Biochemist: The target is a carbonic anhydrase from Corallococcus, possibly just one domain of it. Target sequence: MGRLWDYSSTHSRLAIEWNVQGERPAYLVLLGCSDIRMPTVWVAESPCVRAEGEGFVFTDKDVQIVFMYEFQFREDYHR
The binder is an antibody Fv. I prefix its heavy chain H: and its light chain L:, and number each chain sequentially from its first residue; unprefixed residues are the target's. Starting binder sequences: VH: EVQLVQSGAEVKKPGDSLKISCKGSGYTFTKRWIGWVRQKPGKGLEWMGIISPVSSRTRYSPSSLGQVSISVDKSISTAYLQWSSLKASDTAMYYCARTQVELLGYRLSAYMDYWGQGTLVTVSS VL: QSVLTQPPSVSAAPGQKVTISCSGSNSNYEKRFFSWYQQLPETAPKLLIYENNKRPSGIPDRFSGSKSGTSATLGITGLQTGDEADYYCGTNNYRSPDIVFGTGTKVTVL

In silico complex, binder last:
Amino acid sequence: MGRLWDYSSTHSRLAIEWNVQGERPAYLVLLGCSDIRMPTVWVAESPCVRAEGEGFVFTDKDVQIVFMYEFQFREDYHR
Amino acid sequence: EVQLVQSGAEVKKPGDSLKISCKGSGYTFTKRWIGWVRQKPGKGLEWMGIISPVSSRTRYSPSSLGQVSISVDKSISTAYLQWSSLKASDTAMYYCARTQVELLGYRLSAYMDYWGQGTLVTVSS
Amino acid sequence: QSVLTQPPSVSAAPGQKVTISCSGSNSNYEKRFFSWYQQLPETAPKLLIYENNKRPSGIPDRFSGSKSGTSATLGITGLQTGDEADYYCGTNNYRSPDIVFGTGTKVTVL
Repeated sequence: MGRLWDYSSTHSRLAIEWNVQGERPAYLVLLGCSDIRMPTVWVAESPCVRAEGEGFVFTDKDVQIVFMYEFQFREDYHR
Repeated sequence: EVQLVQSGAEVKKPGDSLKISCKGSGYTFTKRWIGWVRQKPGKGLEWMGIISPVSSRTRYSPSSLGQVSISVDKSISTAYLQWSSLKASDTAMYYCARTQVELLGYRLSAYMDYWGQGTLVTVSS
Repeated sequence: QSVLTQPPSVSAAPGQKVTISCSGSNSNYEKRFFSWYQQLPETAPKLLIYENNKRPSGIPDRFSGSKSGTSATLGITGLQTGDEADYYCGTNNYRSPDIVFGTGTKVTVL
């Protein structure tokens, strides 16, 4: 299950929470987001991040987020 | 072409400080992480740590934590490995390597796709 | 720290196939991606395989990678004298970019 966890327009920072049965929640933090196409909650299928062009793209089915700087995988995240 | 060019060999004494460098070119420096790898004489590869050039966020191996400092100057596309007080056991070849970090499914993949030529550090009394 | 164990050495005649195993002792390795590196004498390592079985551009298809459970395998077919080198597997915790290298395998061409 993927979920919008936090968004900071000031820093263009987006945090996504993954909740996988049998594992602790994890957080993907995307820095420098410029094109965000996502529901607030969705069934995670095949999330991935790849470098493309001048930045990066997160995809998961119809979810697509373009970001410029980096991503961070965290086991904890405080809003 | 992607290149990582490291600073030249060093001969030092125990207690000396040292900062070695790794300059990246042929790619957007801030879009890839830089890792450091140690190879002691006659031994295998040992991962020391990694830095994100865009955020300066670092991670260290347990053996390197508190023993070295990894830093970056992104304005000149250069990463650094630094000791405040060298020991004889720090004698080794030190490599920097560009590290690709990807998310595939729920899992991170990290691998070192381009390597510097190495910097030999010799620490002897 | 967990150890990725490789055989210390393997050897074969030119043209033959060798395989190099890379084994972790922890069930956590089942979820990890593996990479392989070639270190020719007196040179820096070079990436041969990433994400278990993918070859970067410029690596001939006689190098192959596979993974089964907690073990990864590098295969080299058509062995050549220029393949004499040390070979290392590498992996990261699936939740961090921290890399651990295997113990290394010397390949000798007879």
What does the site look like?

Structural biologist: It has a greasy centre and an acidic rim. Strand residues Trp18, Leu28, Val49, Phe71 and Phe73 form the centre, while Glu23, Glu54, Glu70 and Glu75 lie around it. In the starting model, H:Leu103 in CDR-H3 packs into the centre and pairs with Val49, backbone to backbone. H:Leu108 rests on Phe71 and Phe73. H:Ser52 and H:Ser55 hydrogen-bond to Glu70, H:Lys31 reaches Glu54, L:Lys31 forms a salt bridge with Glu23, and L:Arg95 forms one with Glu75. All of this, structures and binding outcomes alike, is computed by structure prediction, and none of it has been measured.

Biochemist: First step. H:Tyr106 sits in CDR-H3 against Trp18 and Val20. Does glycine in place of H:Tyr106 reduce binding to the target?

Structural biologist: No, it is predicted to increase it. The ring's contacts with Trp18 and Val20 go, but the backbone of H:Gly106 now hydrogen-bonds to the backbone of Pro47, and H:Leu103 gains Pro47 and Cys48. Probably the smaller residue lets the loop sit closer. Glycine is carried forward.

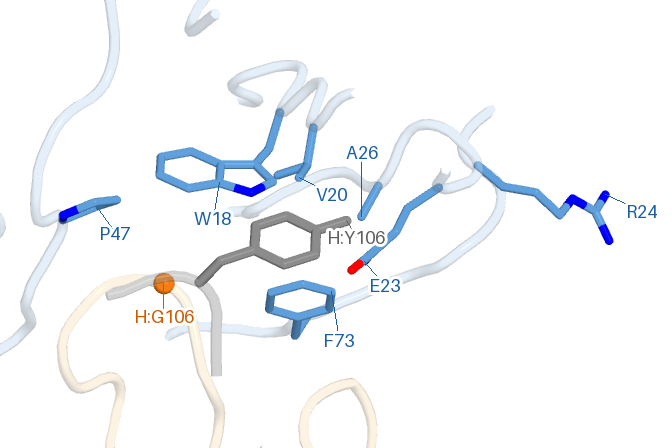
Glycine in place of H:Tyr106, with target residues Trp18, Val20, Glu23, Arg24, Ala26, Pro47 and Phe73; the old side chain is gray, the new one orange and the target blue. Each close-up shows one of several predicted models, with close polar atoms joined by dashes; only those that persist from model to model count as bonds in the text.

Biochemist: Next, three replacements together: leucine in place of H:Lys31 in CDR-H1, tyrosine in place of H:Val54 in CDR-H2, and leucine in place of H:Glu102 in CDR-H3. Will they let the binder engage the target more strongly?

Structural biologist: Yes, more strongly, by prediction. H:Lys31 gives up hydrogen bonds to the backbone of Glu54 and Met68, but H:Leu31 packs against Glu54, Phe56 and Tyr69. H:Tyr54 covers Leu31, Tyr69 and Glu70, where valine met only Glu70. H:Leu102 lies along Arg50. The likely gain is broader nonpolar and aromatic contact, though nothing here separates the three. All three join the incumbent.

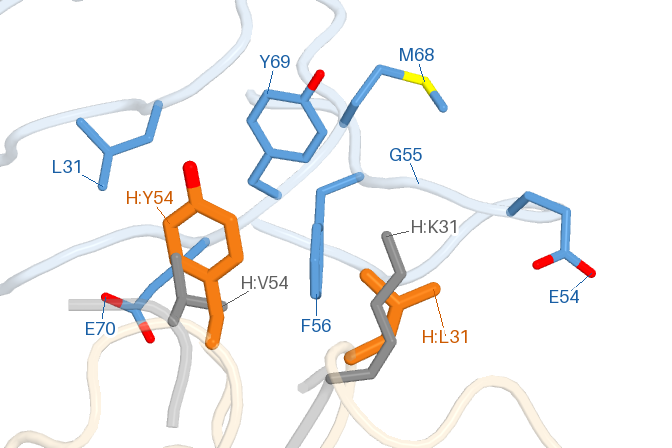
Leucine in place of H:Lys31 and tyrosine in place of H:Val54, with target residues Leu31, Glu54, Gly55, Phe56, Met68, Tyr69 and Glu70.

Biochemist: Now the centre of CDR-H3. Can I order proline in place of H:Leu103 without worrying about losing binding?

Structural biologist: No, binding likely drops, and by a large margin. In the incumbent, H:Leu103 packs on Trp18, Pro47, Cys48, Val49, Phe71 and Phe73 and pairs with Val49 through its backbone. With proline, the model can't place the residue reliably. Proline's rigid ring probably suits that backbone pairing poorly. The incumbent stays.

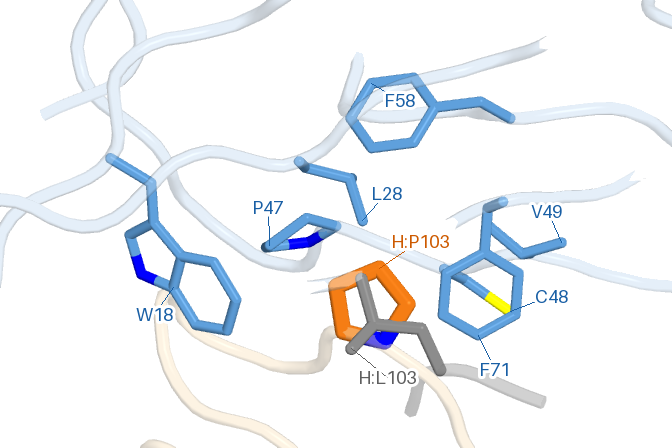
Proline in place of H:Leu103, with target residues Trp18, Leu28, Pro47, Cys48, Val49, Phe58 and Phe71.

Biochemist: On the light chain, L:Tyr94 in CDR-L3 has no lasting contact with the target. Is arginine in place of L:Tyr94 expected to increase the affinity of the binder for the target?

Structural biologist: No; no real change is expected. L:Arg94 does form a salt bridge with Glu23, but L:Lys31 already engages that glutamate, so the extra charge may add little. H:Leu103 also loses Trp18. The replacement is not adopted.

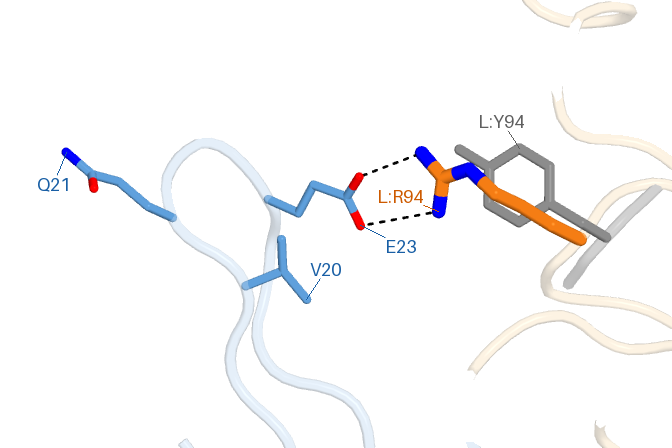
Arginine in place of L:Tyr94, with target residues Val20, Gln21 and Glu23.

Biochemist: Another set of three: phenylalanine in place of H:Tyr54, phenylalanine in place of H:Arg57, also in CDR-H2, and methionine in place of H:Gly105 in CDR-H3. Does this set reduce binding to the target?

Structural biologist: Yes, the model has it reducing binding. H:Phe54 keeps tyrosine's neighbours, Leu31, Tyr69 and Glu70. H:Phe57 only grazes Gln72, where arginine packed, and H:Met105 keeps the backbone hydrogen bond to Pro47. H:Leu103 loses Trp18. The contacts don't show which replacement is to blame, and the incumbent stands.

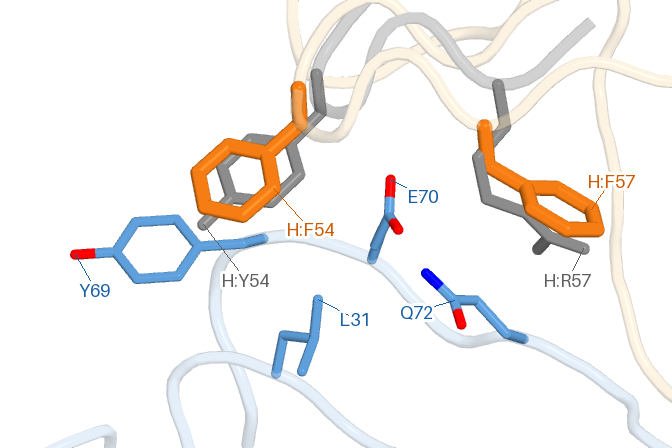
Phenylalanine in place of H:Tyr54 and of H:Arg57, with target residues Leu31, Tyr69, Glu70 and Gln72.

Biochemist: L:Arg95, in CDR-L3, packs on Phe73 and Glu75 and forms a salt bridge with Glu75. Will valine in place of L:Arg95 let the binder engage the target more strongly?

Structural biologist: No, less strongly, according to the prediction. Valine still packs on Phe73, but it carries no charge to pair with Glu75, which is the likely cost. H:Leu103 loses Trp18 as well. Arginine stays in the incumbent.

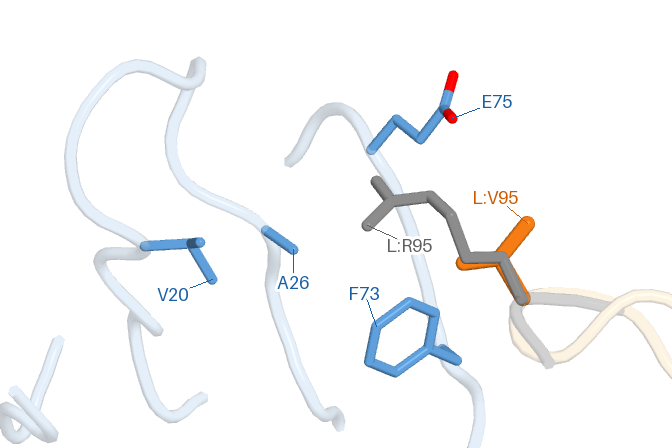
Valine in place of L:Arg95, with target residues Val20, Ala26, Phe73 and Glu75.

Biochemist: Back to H:Gly106. Can I order tryptophan in its place without worrying about losing binding?

Structural biologist: No, binding likely drops. H:Trp106 packs on Trp18, Leu28, Pro47 and Phe73 and keeps the backbone hydrogen bond to Pro47. Yet H:Leu103 loses Trp18, Pro47 and Phe73, so the bulky ring seems to take over the leucine's contacts instead of adding to them. Glycine remains.

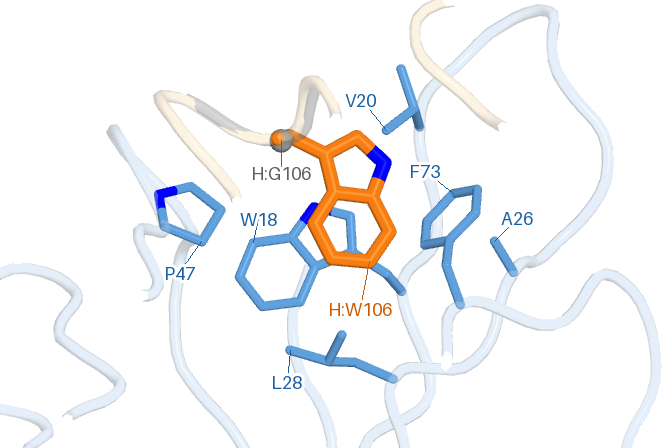
Tryptophan in place of H:Gly106, with target residues Trp18, Val20, Ala26, Leu28, Pro47 and Phe73.

Biochemist: Consider valine in place of H:Tyr54 together with tyrosine in place of H:Gly106, which puts back the starting residue at both positions. Is the pair expected to increase the affinity of the binder for the target?

Structural biologist: No; a large decrease is expected. H:Val54 loses Leu31. H:Tyr106 regains Trp18 and Val20, but the backbone hydrogen bond to Pro47 disappears. H:Thr28 loses its hydrogen bond to Glu54, H:Leu31 loses Tyr69 and H:Leu102 loses Arg50. The shares of the two can't be separated, and neither is kept.

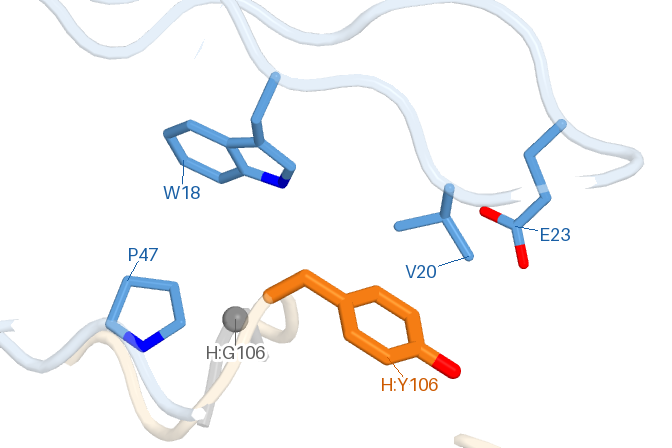
Tyrosine in place of H:Gly106, with target residues Trp18, Val20, Glu23 and Pro47.

Biochemist: H:Ser52 in CDR-H2 hydrogen-bonds to Glu70. Does aspartate in place of H:Ser52 reduce binding to the target?

Structural biologist: Yes, it is predicted to reduce it greatly. The model no longer settles on a position for this residue. Aspartate would bring a negative charge to a negative glutamate, and repulsion is the likely reason. Serine stays.

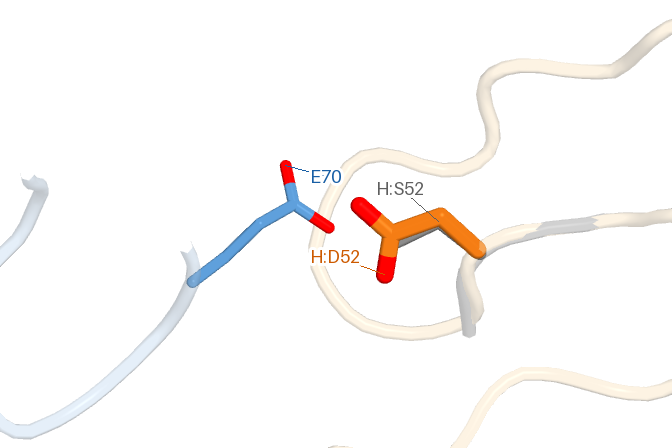
Aspartate in place of H:Ser52, laid onto the earlier design's pose, with target residue Glu70.

Biochemist: H:Leu108, in CDR-H3, packs on Phe71 and Phe73. Will tryptophan in place of H:Leu108 let the binder engage the target more strongly?

Structural biologist: No, far less strongly in the model. Tryptophan touches the same two phenylalanines, but H:Leu103 loses Trp18 and Phe73, L:Arg95 loses its salt bridge with Glu75, and L:Lys54 ends up near Arg50, positive beside positive. The extra bulk probably disturbs its surroundings. The incumbent is unchanged.

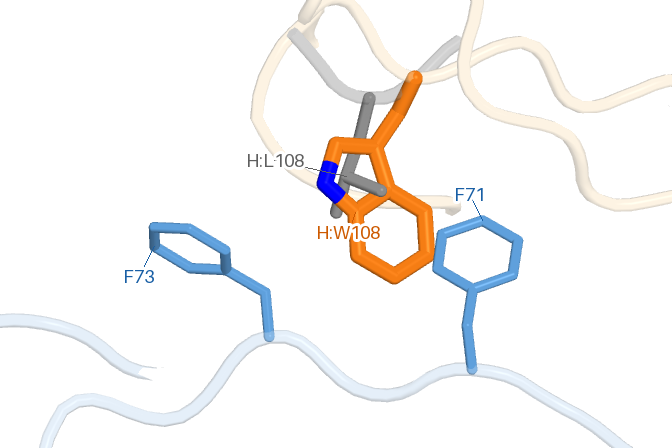
Tryptophan in place of H:Leu108, with target residues Phe71 and Phe73.

Biochemist: Can I order glutamine in place of H:Tyr54, serine in place of H:Leu102 and arginine in place of H:Leu103, all at once, without worrying about losing binding?

Structural biologist: No, binding likely drops a long way. None of the three new residues gets a dependable placement, so the incumbent's contacts at all three positions are in doubt. Polar or charged side chains probably suit these largely nonpolar contacts badly, though the step doesn't divide the loss among them. None is adopted.

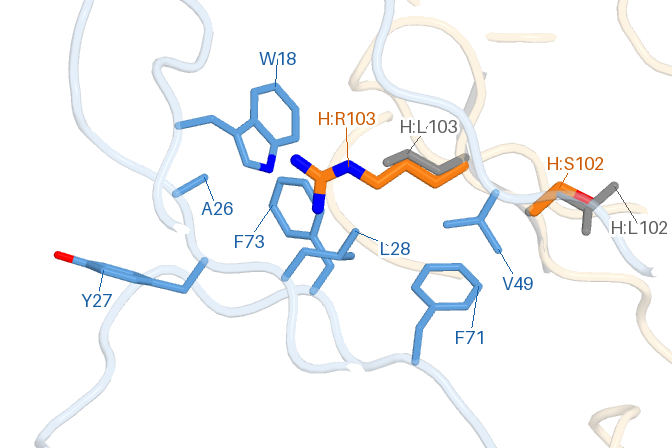
Arginine in place of H:Leu103 and serine in place of H:Leu102, laid onto the earlier design's pose, with target residues Trp18, Ala26, Tyr27, Leu28, Val49, Phe71 and Phe73.

Biochemist: H:Leu31 packs on Glu54, Phe56 and Tyr69. Is aspartate in place of H:Leu31 expected to increase the affinity of the binder for the target?

Structural biologist: No; a decrease is expected. The packing is lost, and aspartate sits close to Glu54, where two negative charges likely repel. Leucine stays.

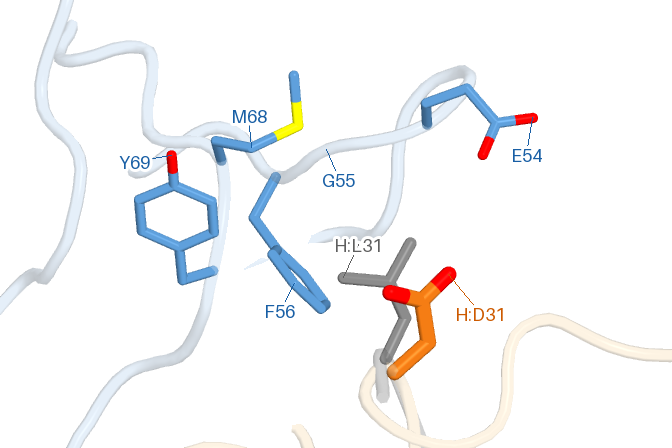
Aspartate in place of H:Leu31, with target residues Glu54, Gly55, Phe56, Met68 and Tyr69.

Biochemist: Take serine in place of H:Arg57 with lysine in place of H:Gly105. Does this pair reduce binding to the target?

Structural biologist: No, it is predicted to increase it. The contacts don't explain why: H:Ser57 gives up arginine's packing on Gln72, H:Lys105 simply keeps the backbone hydrogen bond to Pro47, and H:Leu103 loses Phe71. The pair enters the incumbent, with credit unassigned.

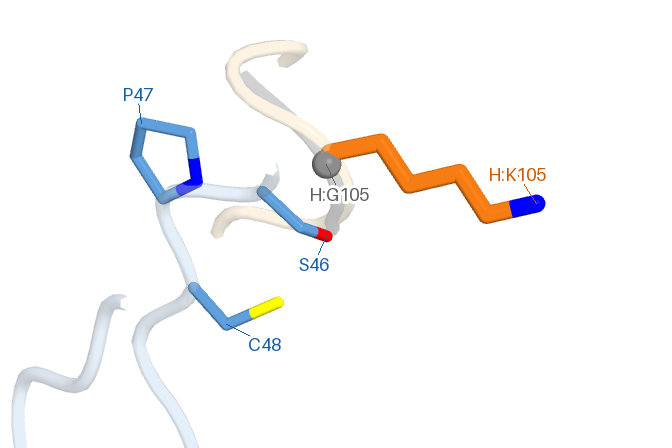
Lysine in place of H:Gly105, with target residues Ser46, Pro47 and Cys48.

Biochemist: Will isoleucine in place of both H:Leu31 and H:Leu103 let the binder engage the target more strongly?

Structural biologist: No, less strongly, by prediction. H:Ile31 loses Tyr69. H:Ile103 keeps its backbone pairing with Val49 and gains Phe71, but loses Trp18 and Pro47. Isoleucine is as greasy as leucine, so shape is the likelier issue. This step can't say at which position, and both leucines stay.

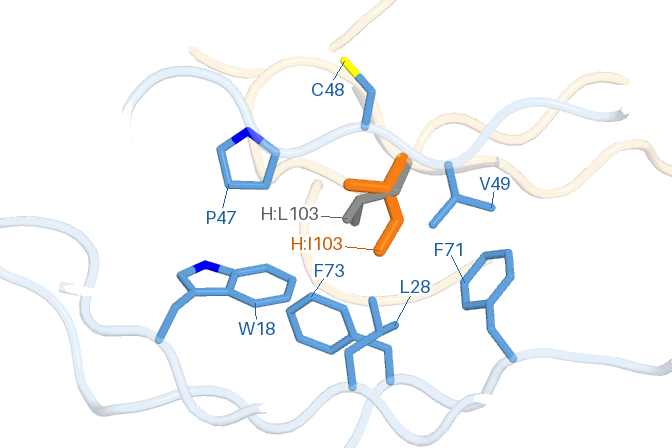
Isoleucine in place of H:Leu103, with target residues Trp18, Leu28, Pro47, Cys48, Val49, Phe71 and Phe73.

Biochemist: H:Gln100, in CDR-H3, makes only slight contact with Ala51. Can I order tryptophan in place of both H:Gln100 and H:Gly106 without worrying about losing binding?

Structural biologist: No, binding likely drops sharply. H:Trp100 packs on Ala51, and H:Trp106 covers Trp18, Leu28, Pro47 and Phe73. H:Leu103, however, loses Trp18, Pro47 and Cys48, so crowding is again the likely problem. How much H:Trp100 contributes is unclear. Neither is kept.

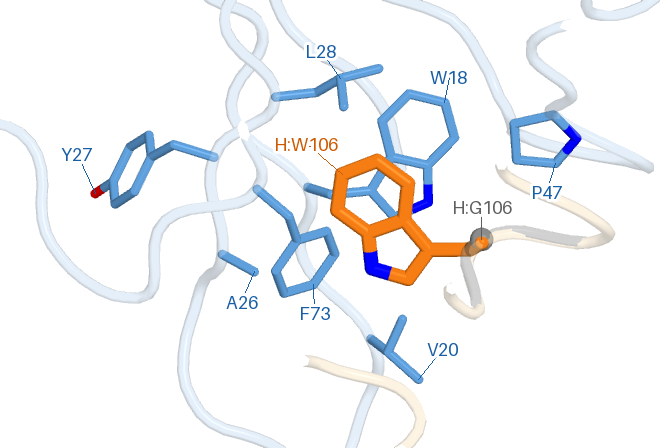
Tryptophan in place of H:Gly106, with target residues Trp18, Val20, Ala26, Tyr27, Leu28, Pro47 and Phe73.

Biochemist: Is isoleucine in place of H:Leu103, on its own, expected to increase the affinity of the binder for the target?

Structural biologist: No; a decrease is expected. Trp18 and Pro47 are lost again, Phe71 is gained, and L:Arg95 loses its hydrogen bond to the backbone of Arg24. So this replacement is enough by itself to weaken predicted binding, probably because the branched side chain fits the pocket less well. Leucine stays.

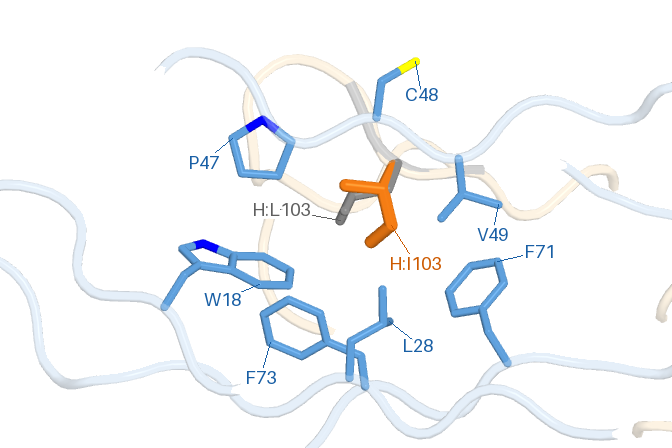
Isoleucine in place of H:Leu103 alone, with target residues Trp18, Leu28, Pro47, Cys48, Val49, Phe71 and Phe73.

Biochemist: Then phenylalanine in place of H:Leu31, valine in place of H:Leu108 and histidine in place of L:Tyr94. Does this trio reduce binding to the target?

Structural biologist: Yes, the prediction is that it does. H:Phe31 gains Met68 but loses Phe56, and the shorter H:Val108 loses Phe71. L:His94 gains a hydrogen bond to Glu23. Elsewhere H:Leu103 loses Trp18 and H:Tyr54 loses Glu70. Lost nonpolar contact may outweigh the new hydrogen bond, but the three aren't separated. The incumbent stands.

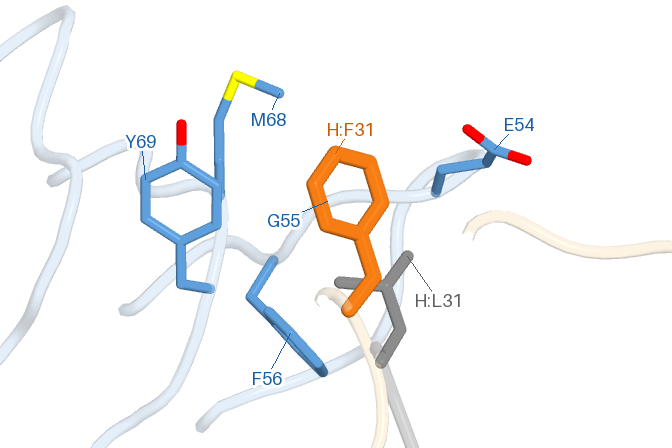
Phenylalanine in place of H:Leu31, with target residues Glu54, Gly55, Phe56, Met68 and Tyr69.

Biochemist: Which design is best overall?

Structural biologist: The one completed by H:Ser57 and H:Lys105, which also carries H:Leu31, H:Tyr54, H:Leu102 and H:Gly106. It is predicted to bind far better than the start. Its sequences: VH: EVQLVQSGAEVKKPGDSLKISCKGSGYTFTLRWIGWVRQKPGKGLEWMGIISPYSSSTRYSPSSLGQVSISVDKSISTAYLQWSSLKASDTAMYYCARTQVLLLKGRLSAYMDYWGQGTLVTVSS VL: QSVLTQPPSVSAAPGQKVTISCSGSNSNYEKRFFSWYQQLPETAPKLLIYENNKRPSGIPDRFSGSKSGTSATLGITGLQTGDEADYYCGTNNYRSPDIVFGTGTKVTVL

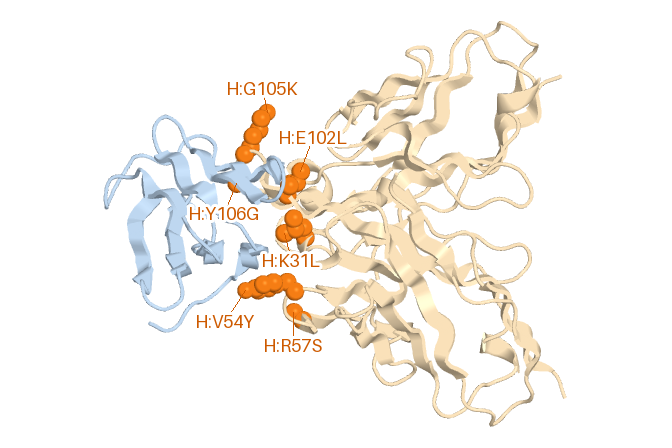
The whole complex, target pale blue and binder pale orange, with side chains that differ from the start as orange spheres.

Biochemist: What does this target want from a binder?

Structural biologist: The predictions favor leucine at H:103, in the greasy centre: isoleucine alone weakens binding, proline ruins it, and arginine appears only in a set that fails badly. Beside it they favor glycine at H:106, since tyrosine and tryptophan both do worse there. Leucine also looks best at H:108, where tryptophan costs a great deal; valine was tried only in company.

Biochemist: And around the rim?

Structural biologist: Match the acids with polar or positive groups. Serine at H:52 suits Glu70, and arginine at L:95 suits Glu75. Avoid aspartate at H:52 or H:31, close to Glu70 and Glu54. Leucine at H:31, tyrosine at H:54 and leucine at H:102 are favored as a group, their separate shares unknown. L:94 seems tolerant, at least of arginine. Serine at H:57 with lysine at H:105 helps as a pair, for reasons the contacts leave open.